# Design review: an antibody Fv against a ubiquitin-like protein

Target, a ubiquitin-like protein or one domain of it: MITAKTSSGFEIELDENIFRKDTELTEAMVFLDTDASGKCLFTAINHLLGPEGKKRLYEHLRTPEGTVALDDLAKAFGELVSCIKDGKNSASSPT

Starting heavy (HC) and light (LC) variable domains, each numbered sequentially: VH: QVQLVQSGAEVQKPGASVKVSCKASGYDFDFYTMNWVRQATGQGLEWMGWMLHLIDKEGYAQKFQGRVTLTRNTSISTAYMELTSLRSEDTAVYYCATFYRKSFSDPTKKLYWGQGTLVTVSS VL: DIQLTQSPSSLSASVGDSVTITCRASQGDSDYFAWYQQRPGKVPEVLIYAVSNLASGVPSRFSGSGSGTDFTLTISSLQPEDVATYYCQKLDYNSRTFGQGTRLEIK

Folding the sequences together gives this model.
């Protein structure tokens, strides 16, 4: 597990091995570029964070008007995924 | 403002290898999936593989499995395609390509292609 | 890998005609399906993605439809600049296969 933090100040523990474990997450990420519906972003968030983590992220991003902006959500997702890459890169290598 | 700039033309002999580079700018190289596609003169498009650079994950067309390797250097936003055991049938223009959208709230998308790299395989 | 078969392989039509190009996939029912236009001497450009969505800057005379294994590109009111080869592509996790192409000419 690693601690991931977004530029907006959201913080969560993530499984640094999730991309090796969860094919549905990886598949959703590969299709982010071609998906017109937005389904792949929500699927990826659900798999990365789980239902509790997603709920926490939504409340963190919720505007005073009561909405969660799609671009804020996408930005937070990209930052959280990047933390897994950075944590992986900073981990001690047995080689 | 998105640009994909590929390495120059190559001439190779049968049995050799070639490595084509694709340097990206103007978008998040890590986040968007990149595709590699080739086209022989007067022929159709042939998909070779995709790579999602952020998570170092790739997929290959069955035809090229075992001969093609996709890699990247994220620090310089550069993708690489290496094709081994070259044959005359591998003579083609090789492209990197990526879909891009300005934001998720903008549903419109644009496909960006590199300028292409001619690889000629001849004895 | 998914096989894609386009029909027809070539066609000739007059300005103002409506033309239809079909693409049959060997399997799948995903909505990750795209159409491309390649004008002579140019790189391909996307026309349609996710079956029926127009890409940025594409004229409304282009439309896409289909589901399952059968997909269609329609060009209404054909224009001289529509001379090109058209490709379908099905985009899957393990395969992003192109069809063999359809060459369109103006009479």
């Amino acid at each position: 597990m690693i601690t991931a933090k977004t530029s907006s100040g959201f913080e969560i523990e993530l499984d640094e091995n999730i991309f090796r474990k969860d094919t549905e997450l990886t598949e959703a990420m590969v299709f982010l570029d071609t998906d017109a519906s937005g389904k792949c972003l929500f699927t990826a968030i659900n798999h990365l964070l789980g239902p509790e983590g997603k709920k926490r992220l939504y409340e963190h991003l919720r505007t005073p008007e009561g909405t969660v902006a799609l671009d804020d959500l996408a930005k937070a997702f990209g930052e959280l995924v990047s933390c897994i890459k950075d944590g992986k890169n900073s981990a001690s290598s047995p080689t | 403002q998105v640009q994909l700039v590929q390495s120059g033309a190559e001439v190779q002999k049968p049995g050799a290898s070639v490595k084509v580079s694709c340097k990206a700018s103007g978008y998040d190289f890590d986040f968007y999936t990149m595709n590699w596609v080739r086209q022989a003169t007067g022929q159709g498009l042939e998909w070779m593989g995709w790579m999602l650079h952020l998570i170092d994950k790739e997929g290959y067309a069955q035809k090229f499995q075992g001969r093609v390797t996709l890699t990247r250097n994220t620090s310089i936003s550069t993708a690489y395609m290496e094709l081994t055991s070259l044959r005359s049938e591998d003579t083609a223009v090789y492209y990197c390509a990526t879909f891009y959208r300005k934001s998720f709230s903008d549903p419109t998308k644009k496909l960006y292609w590199g300028q292409g790299t001619l690889v000629t395989v001849s004895s | 890998d998914i096989q894609l078969t386009q029909s027809p392989s070539s066609l000739s039509a007059s300005v103002g005609d409506s033309v239809t190009i079909t693409c049959r996939a060997s399997q799948g029912d995903s909505d990750y399906f795209a159409w491309y236009q390649q004008r002579p001497g140019k790189v391909p450009e996307v026309l349609i993605y996710a079956v029926s969505n127009l890409a940025s800057g594409v004229p409304s005379r282009f439309s896409g439809s289909g589901s399952g294994t059968d997909f269609t590109l329609t060009i209404s009111s054909l224009q001289p600049e529509d001379v090109a080869t058209y490709y379908c592509q099905k985009l899957d996790y393990n395969s992003r296969t192109f069809g063999q192409g359809t060459r369109l000419e103006i009479k």

All structures and binding outcomes here were computed, and none was measured.

## Round 1: HC S105R, LC D92Y and LC Y93N

The substitutions were S to R at HC position 105, D to Y at LC position 92 and Y to N at LC position 93. HC S105 had hydrogen-bonded to target D71 through backbone and side chain. LC D92 had grazed target F31, and LC Y93 had covered target T26, E27, V30 and F31.

Relative to the starting design, the predicted interaction was far weaker, so the start remained the running best. The variant could not be placed reliably on the target, leaving no contacts to explain the loss.

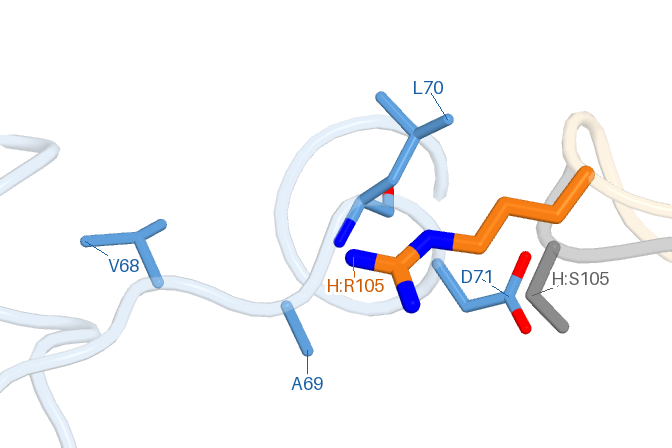
HC S105R near target L70 and D71, with the old side chain gray, the new one orange and target residues blue. Each close-up shows one of several predicted models, with close polar atoms joined by dashes; the discussion ignores those that don't recur across predictions.

## Round 2: HC F31H, L54I and F104Y

The HC received F to H at position 31, L to I at position 54 and F to Y at position 104. HC F31 had rested against target L32, F77 and G78, and HC L54 against target V81 and S82. HC F104, in CDR-H3, had contacted target L32, L41, L70 and A74, with a backbone hydrogen bond to D71.

This variant was predicted to bind more strongly and became the running best. HC H31 kept target G78 and hydrogen-bonded to S82, while HC I54 preserved its predecessor's contacts. HC Y104 retained all but target L32. The new hydrogen bond may have helped, although LC R96 lost its salt bridge to target D33 and no substitution was isolated.

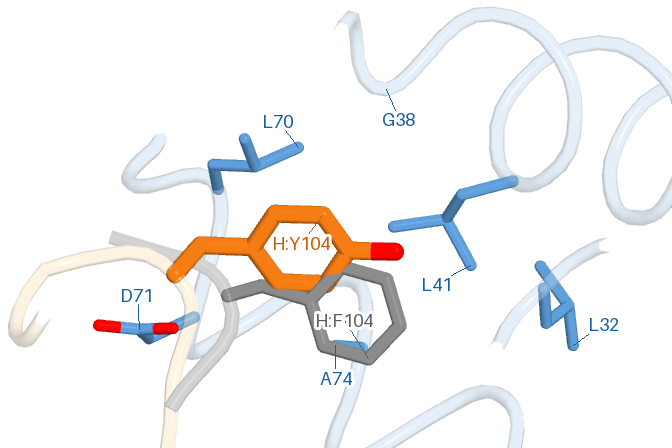
HC F104Y among target L32, L41, L70, D71 and A74.

## Round 3: HC T33L, S103N and S105R

The HC substitutions were T to L at position 33, S to N at position 103 and S to R at position 105. HC T33 had hydrogen-bonded to the target V30 backbone, while HC S103 had brushed target D71 and HC S105 had bonded to it.

With these introduced, predicted binding stayed about the same, and they were not kept. HC L33 lay against target V30 and HC N103 against D71. HC R105 preserved the backbone bond to target D71, suggesting that the serine hydroxyl was replaceable and that round 1 owed more to its LC substitutions.

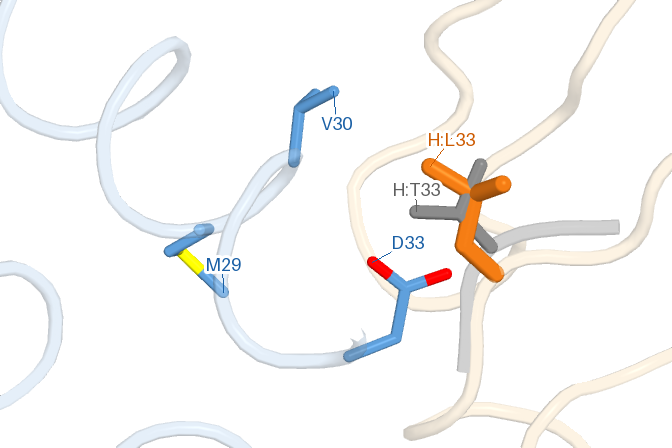
HC T33L beside target M29, V30 and D33.

## Round 4: HC T33V, Y100I and K109T

This round made HC substitutions of T to V at position 33, Y to I at position 100 and K to T at position 109. HC T33 and K109 had hydrogen-bonded to the backbones of target V30 and D33, respectively. HC Y100 had made no consistent contact.

Of the two designs, the better predicted binder was the variant, which became the running best. HC V33 met target V30, HC T109 kept the D33 bond, and HC I100 still lacked steady contact. A nonpolar valine plausibly suited target V30, but the three contributions could not be separated.

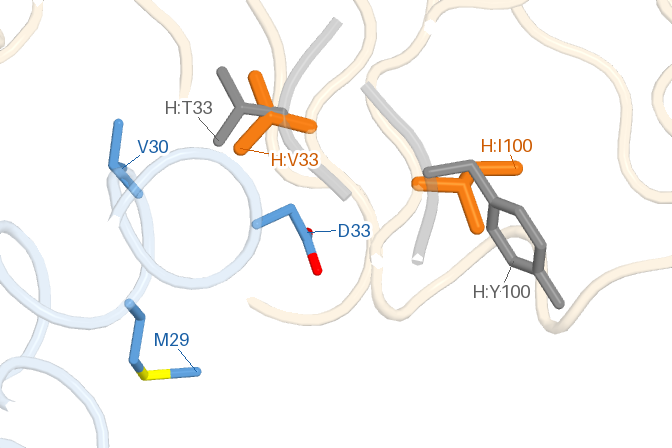
HC T33V and Y100I with target M29, V30 and D33.

## Round 5: HC F99L and Y104D

CDR-H3 received F to L at position 99 and Y to D at position 104. HC F99 had leaned on target T34, and HC Y104 on target G38, L41, L70 and A74.

Relative to the running best, the modelled interaction was far weaker, and the pair was dropped. Both new residues made only marginal contact, and HC R101 and T109 lost bonds to the backbones of target L32 and D33. A short, charged aspartate probably suited this hydrophobic patch poorly, especially beside acidic target D71.

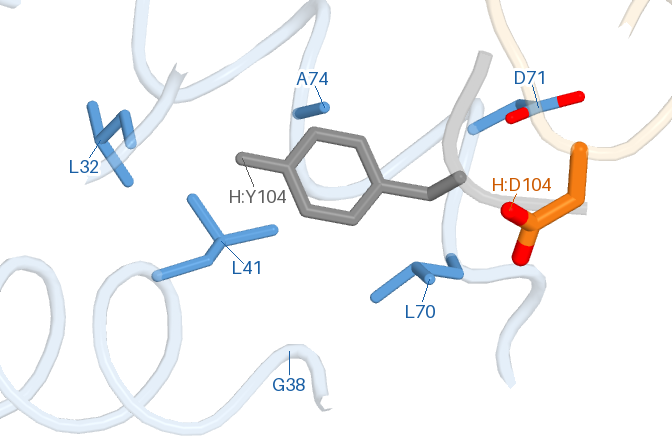
HC Y104D with target L41, L70, D71 and A74.

## Round 6: HC S103Y and LC Y93N

The substitutions were S to Y at HC position 103 and Y to N at LC position 93. HC S103 had skimmed target D71, while LC Y93 had lain across target E27 and V30.

The variant was predicted to bind less strongly and was set aside. HC Y103 contacted target D71 more fully, and LC N93 hydrogen-bonded to E27 but lost V30. Polar contact perhaps could not replace the ring's coverage of nonpolar surface.

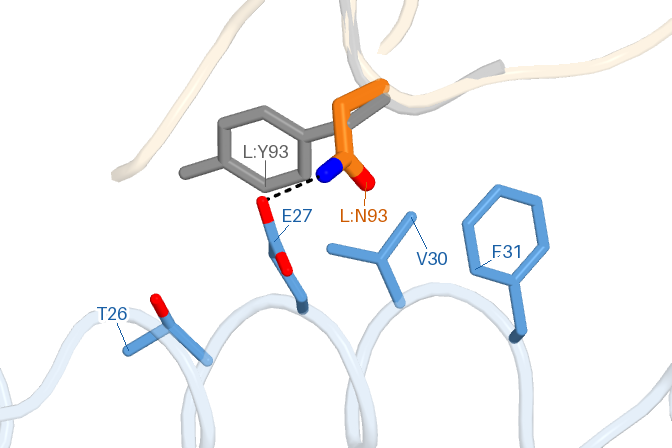
LC Y93N facing target T26, E27, V30 and F31.

## Round 7: HC I55Y and D56T

CDR-H2 received I to Y at position 55 and D to T at position 56. HC I55 had nestled against target F19, T26 and M29, and HC D56 had only just reached target K88.

Once these were introduced, predicted binding weakened greatly, so the running best stood. HC Y55 lost target M29 but hydrogen-bonded to T26, and both new residues reached target D86. HC framework residues also met target N89 and S90. The bulky ring may have shifted the fit at a cost these extra contacts did not repay.

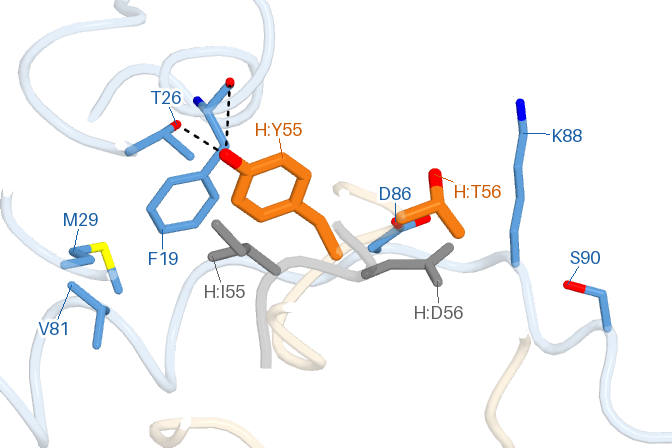
HC I55Y and D56T near target F19, T26, M29, D86 and K88.

## Round 8: HC Y32H and LC Y32R

The substitutions were Y to H at HC position 32 and Y to R at LC position 32. The HC tyrosine had touched target D33, and the LC tyrosine target F31 and D35.

Between this variant and the running best, the prediction favored the variant, and both substitutions were carried forward. HC H32 added a hydrogen bond to target D33, as did the HC R101 backbone. LC R32 kept only target F31. Better polar pairing with this acidic target loop was a plausible cause.

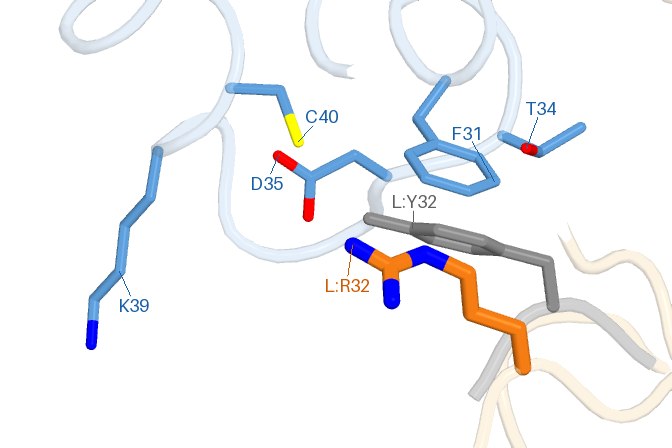
LC Y32R near target F31, T34 and D35.

## Round 9: HC L52V, HC S105P and LC Y49D

This round combined L to V at HC position 52, S to P at HC position 105 and Y to D at LC position 49. HC L52 had contacted target M29, HC S105 had bonded to D71, and LC Y49, a framework residue, had covered target T34 and A36.

Relative to the running best, the computed interaction was far weaker, and nothing was retained. HC V52 moved to target V30, and LC D49 lost steady contact. HC P105, lacking both a backbone NH and a hydroxyl, touched target D71 without hydrogen bonding. Any of these changes could have contributed.

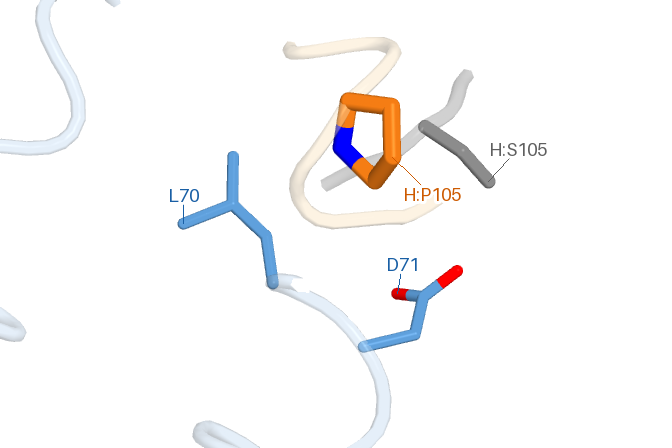
HC S105P beside target L70 and D71.

## Round 10: HC I54H, I55L and F99V

The HC received I to H at position 54, I to L at position 55 and F to V at position 99. HC I54 had touched target V81 and K85, HC I55 target F19, T26 and M29, and HC F99 target T34.

The variant was expected to bind less strongly and was not adopted. HC L55 and V99 kept those partners, while HC H54 hydrogen-bonded to the backbones of target V81 and I84. However, HC H31 lost target G78 and HC T109 lost its D33 bond, which may have outweighed the gains.

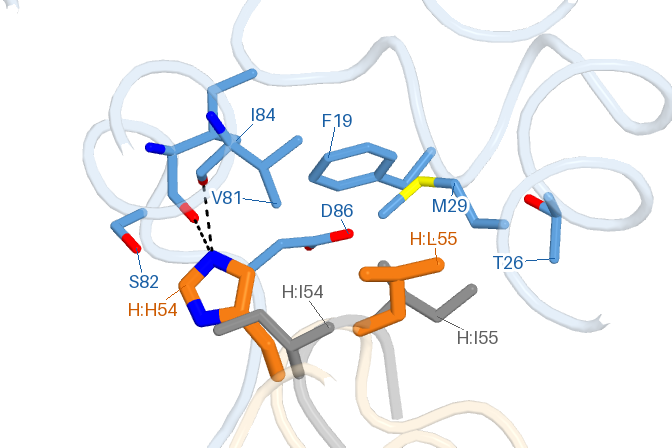
HC I54H and I55L with target F19, T26, M29, V81 and I84.

## Round 11: HC D28P and LC N53S

The substitutions were D to P at HC position 28, which had no persistent target contact, and N to S at LC position 53, which had grazed target A36.

With both introduced, modelled binding stayed about the same, and the running best was kept. Neither new residue engaged the target further, consistent with their peripheral locations.

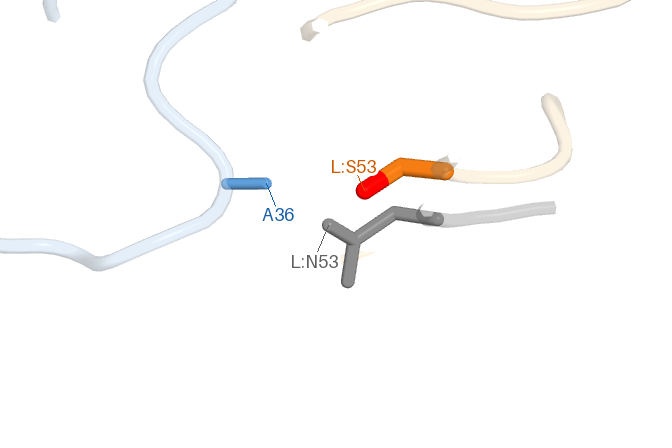
LC N53S near target A36.

## Round 12: LC R32Y and D92E

The LC received R to Y at position 32, restoring the original residue, and D to E at position 92. LC R32 had rested on target F31, which LC D92 had only brushed.

Neither the variant nor the running best was the better predicted binder, so the latter stayed. LC Y32 regained target D35, and LC E92 remained marginal. This hinted that round 8's gain came from HC H32, although the accompanying substitution left some doubt.

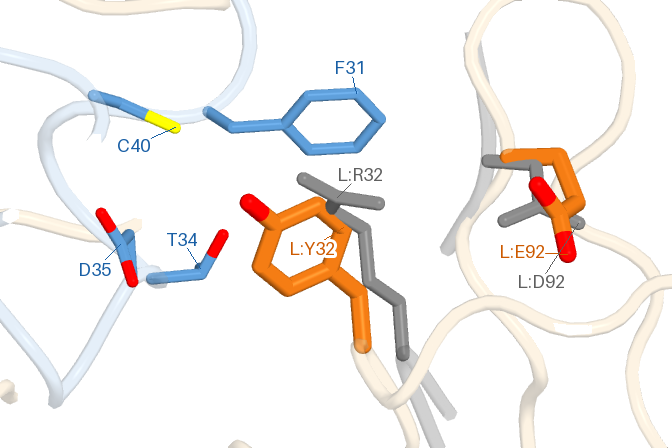
LC R32Y and D92E with target F31, T34 and D35.

## Round 13: HC K57F, HC Y104Q and LC Y93N

The substitutions were K to F at HC position 57, Y to Q at HC position 104 and Y to N at LC position 93. HC K57 had skirted target F19 and T26, HC Y104 had occupied the target patch around L41, and LC Y93 had spanned target E27, V30 and F31.

Relative to the running best, the predicted interaction was weaker, and the set was discarded. HC F57 reached target T26 and V30. HC Q104 kept the hydrophobic contacts and bonded to the target G38 backbone, but LC N93 retained only target E27. Losing either tyrosine ring could have explained the decline.

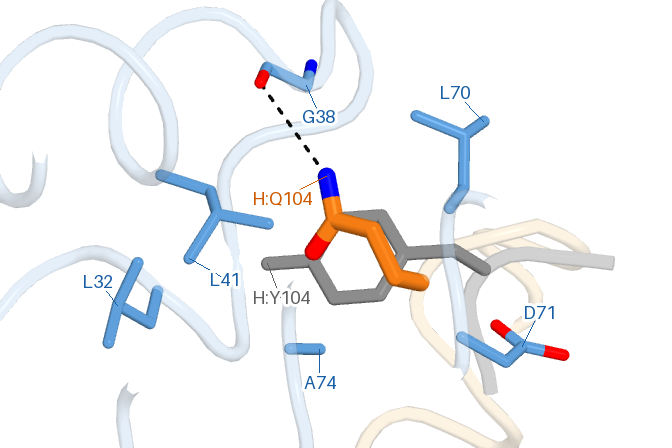
HC Y104Q among target G38, L41, L70, D71 and A74.

## Round 14: HC I55T, HC F99L and LC R32N

This round made I to T at HC position 55, F to L at HC position 99 and R to N at LC position 32. The old residues had touched, respectively, the target patch of F19, T26 and M29, target T34 and target F31.

The variant was predicted to bind about as strongly and did not replace the running best. All those contacts survived, and LC N32 added a hydrogen bond to target T34. Threonine, branched like isoleucine, apparently fitted HC position 55. The tolerance of HC L99 also pointed to HC D104 as the likelier problem in round 5.

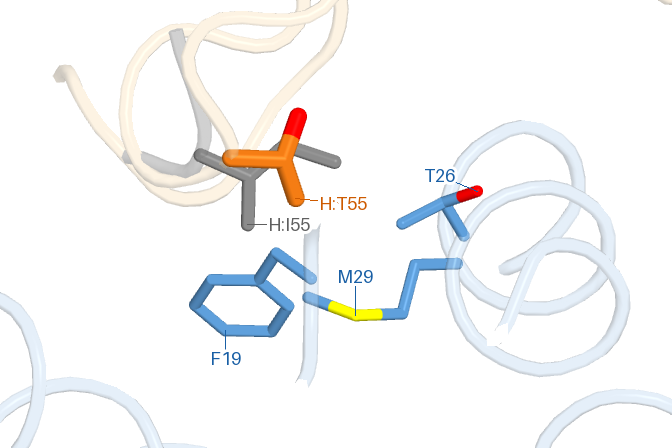
HC I55T against target F19, T26 and M29.

## Round 15: HC V33T, F99R and S105G

The HC substitutions were V to T at position 33, F to R at position 99 and S to G at position 105. The old residues had engaged target V30, T34 and D71, respectively.

With these introduced, predicted binding weakened sharply, and they were left behind. HC T33 regained its bond to the target V30 backbone, and HC R99 still touched T34. HC G105 lost both bonds to target D71, and HC T109 lost its D33 bond. A flexible glycine or a crowded arginine may have unsettled CDR-H3.

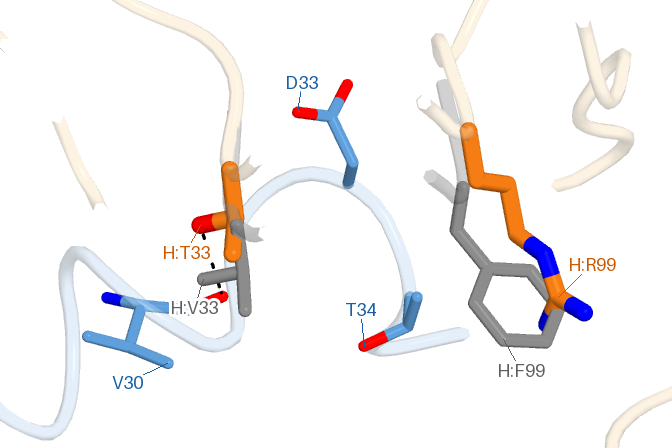
HC V33T and F99R near target V30, D33 and T34.

## Round 16: HC K57M and I100V

The HC received K to M at position 57 and I to V at position 100. HC K57 had made slight contact with target F19 and T26, and HC I100 with target D33.

The prediction preferred neither design, so the running best remained. HC M57 settled against target T26 and HC V100 stayed marginal, suggesting that these conservative changes in size mattered little at the interface's edge.

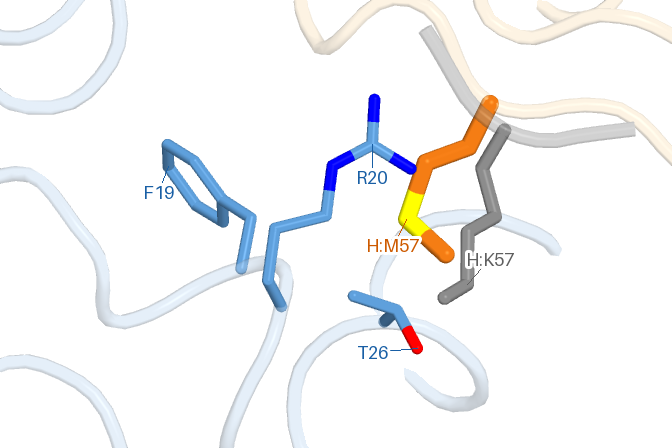
HC K57M near target F19, R20 and T26.

## The overall best design

The round 8 design was best overall, with a confidently modelled interface and far better predicted binding than the start. It carried HC F31H, Y32H, T33V, L54I, Y100I, F104Y and K109T, plus LC Y32R.

Final sequences: VH: QVQLVQSGAEVQKPGASVKVSCKASGYDFDHHVMNWVRQATGQGLEWMGWMLHIIDKEGYAQKFQGRVTLTRNTSISTAYMELTSLRSEDTAVYYCATFIRKSYSDPTTKLYWGQGTLVTVSS VL: DIQLTQSPSSLSASVGDSVTITCRASQGDSDRFAWYQQRPGKVPEVLIYAVSNLASGVPSRFSGSGSGTDFTLTISSLQPEDVATYYCQKLDYNSRTFGQGTRLEIK

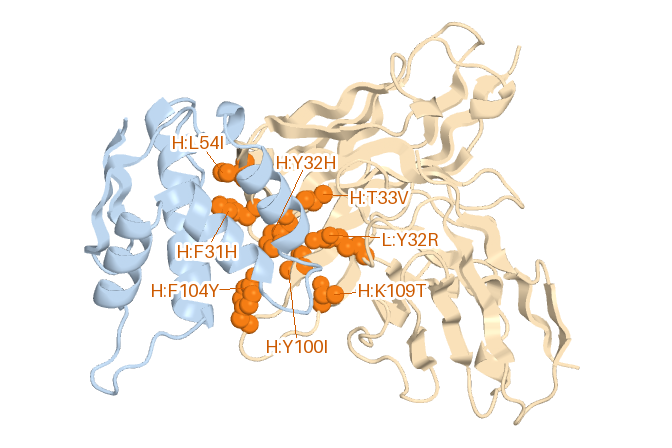
The final complex, with the target pale blue, the binder pale orange and side chains that differ from the start as orange spheres.

## What the predictions favor for this target

Because substitutions were always combined, these preferences were inferred. The predictions favored an aromatic residue at HC 104 against target L41, L70 and A74, and a tyrosine at LC 93 across target E27, V30 and F31. HC V33, W50 and L52 supplied nonpolar cover for target M29 and V30, with a compact, branched side chain at HC 55 beside target F19. HC 99 accommodated phenylalanine or leucine against target T34.

The favored polar contacts joined HC H31 to target S82, HC H32, R101 and T109 to the target loop around D33, and the HC 105 backbone to target D71. HC D30 also formed a salt bridge with target K85.

The predictions argued against aspartate or glutamine at HC 104, proline or glycine at HC 105, tyrosine at HC 55, arginine at HC 99, asparagine at LC 93 and aspartate at LC 49, all seen only in poorer variants. They favored preserving the central nonpolar contacts and CDR-H3 hydrogen bonds over adding contacts at the rim.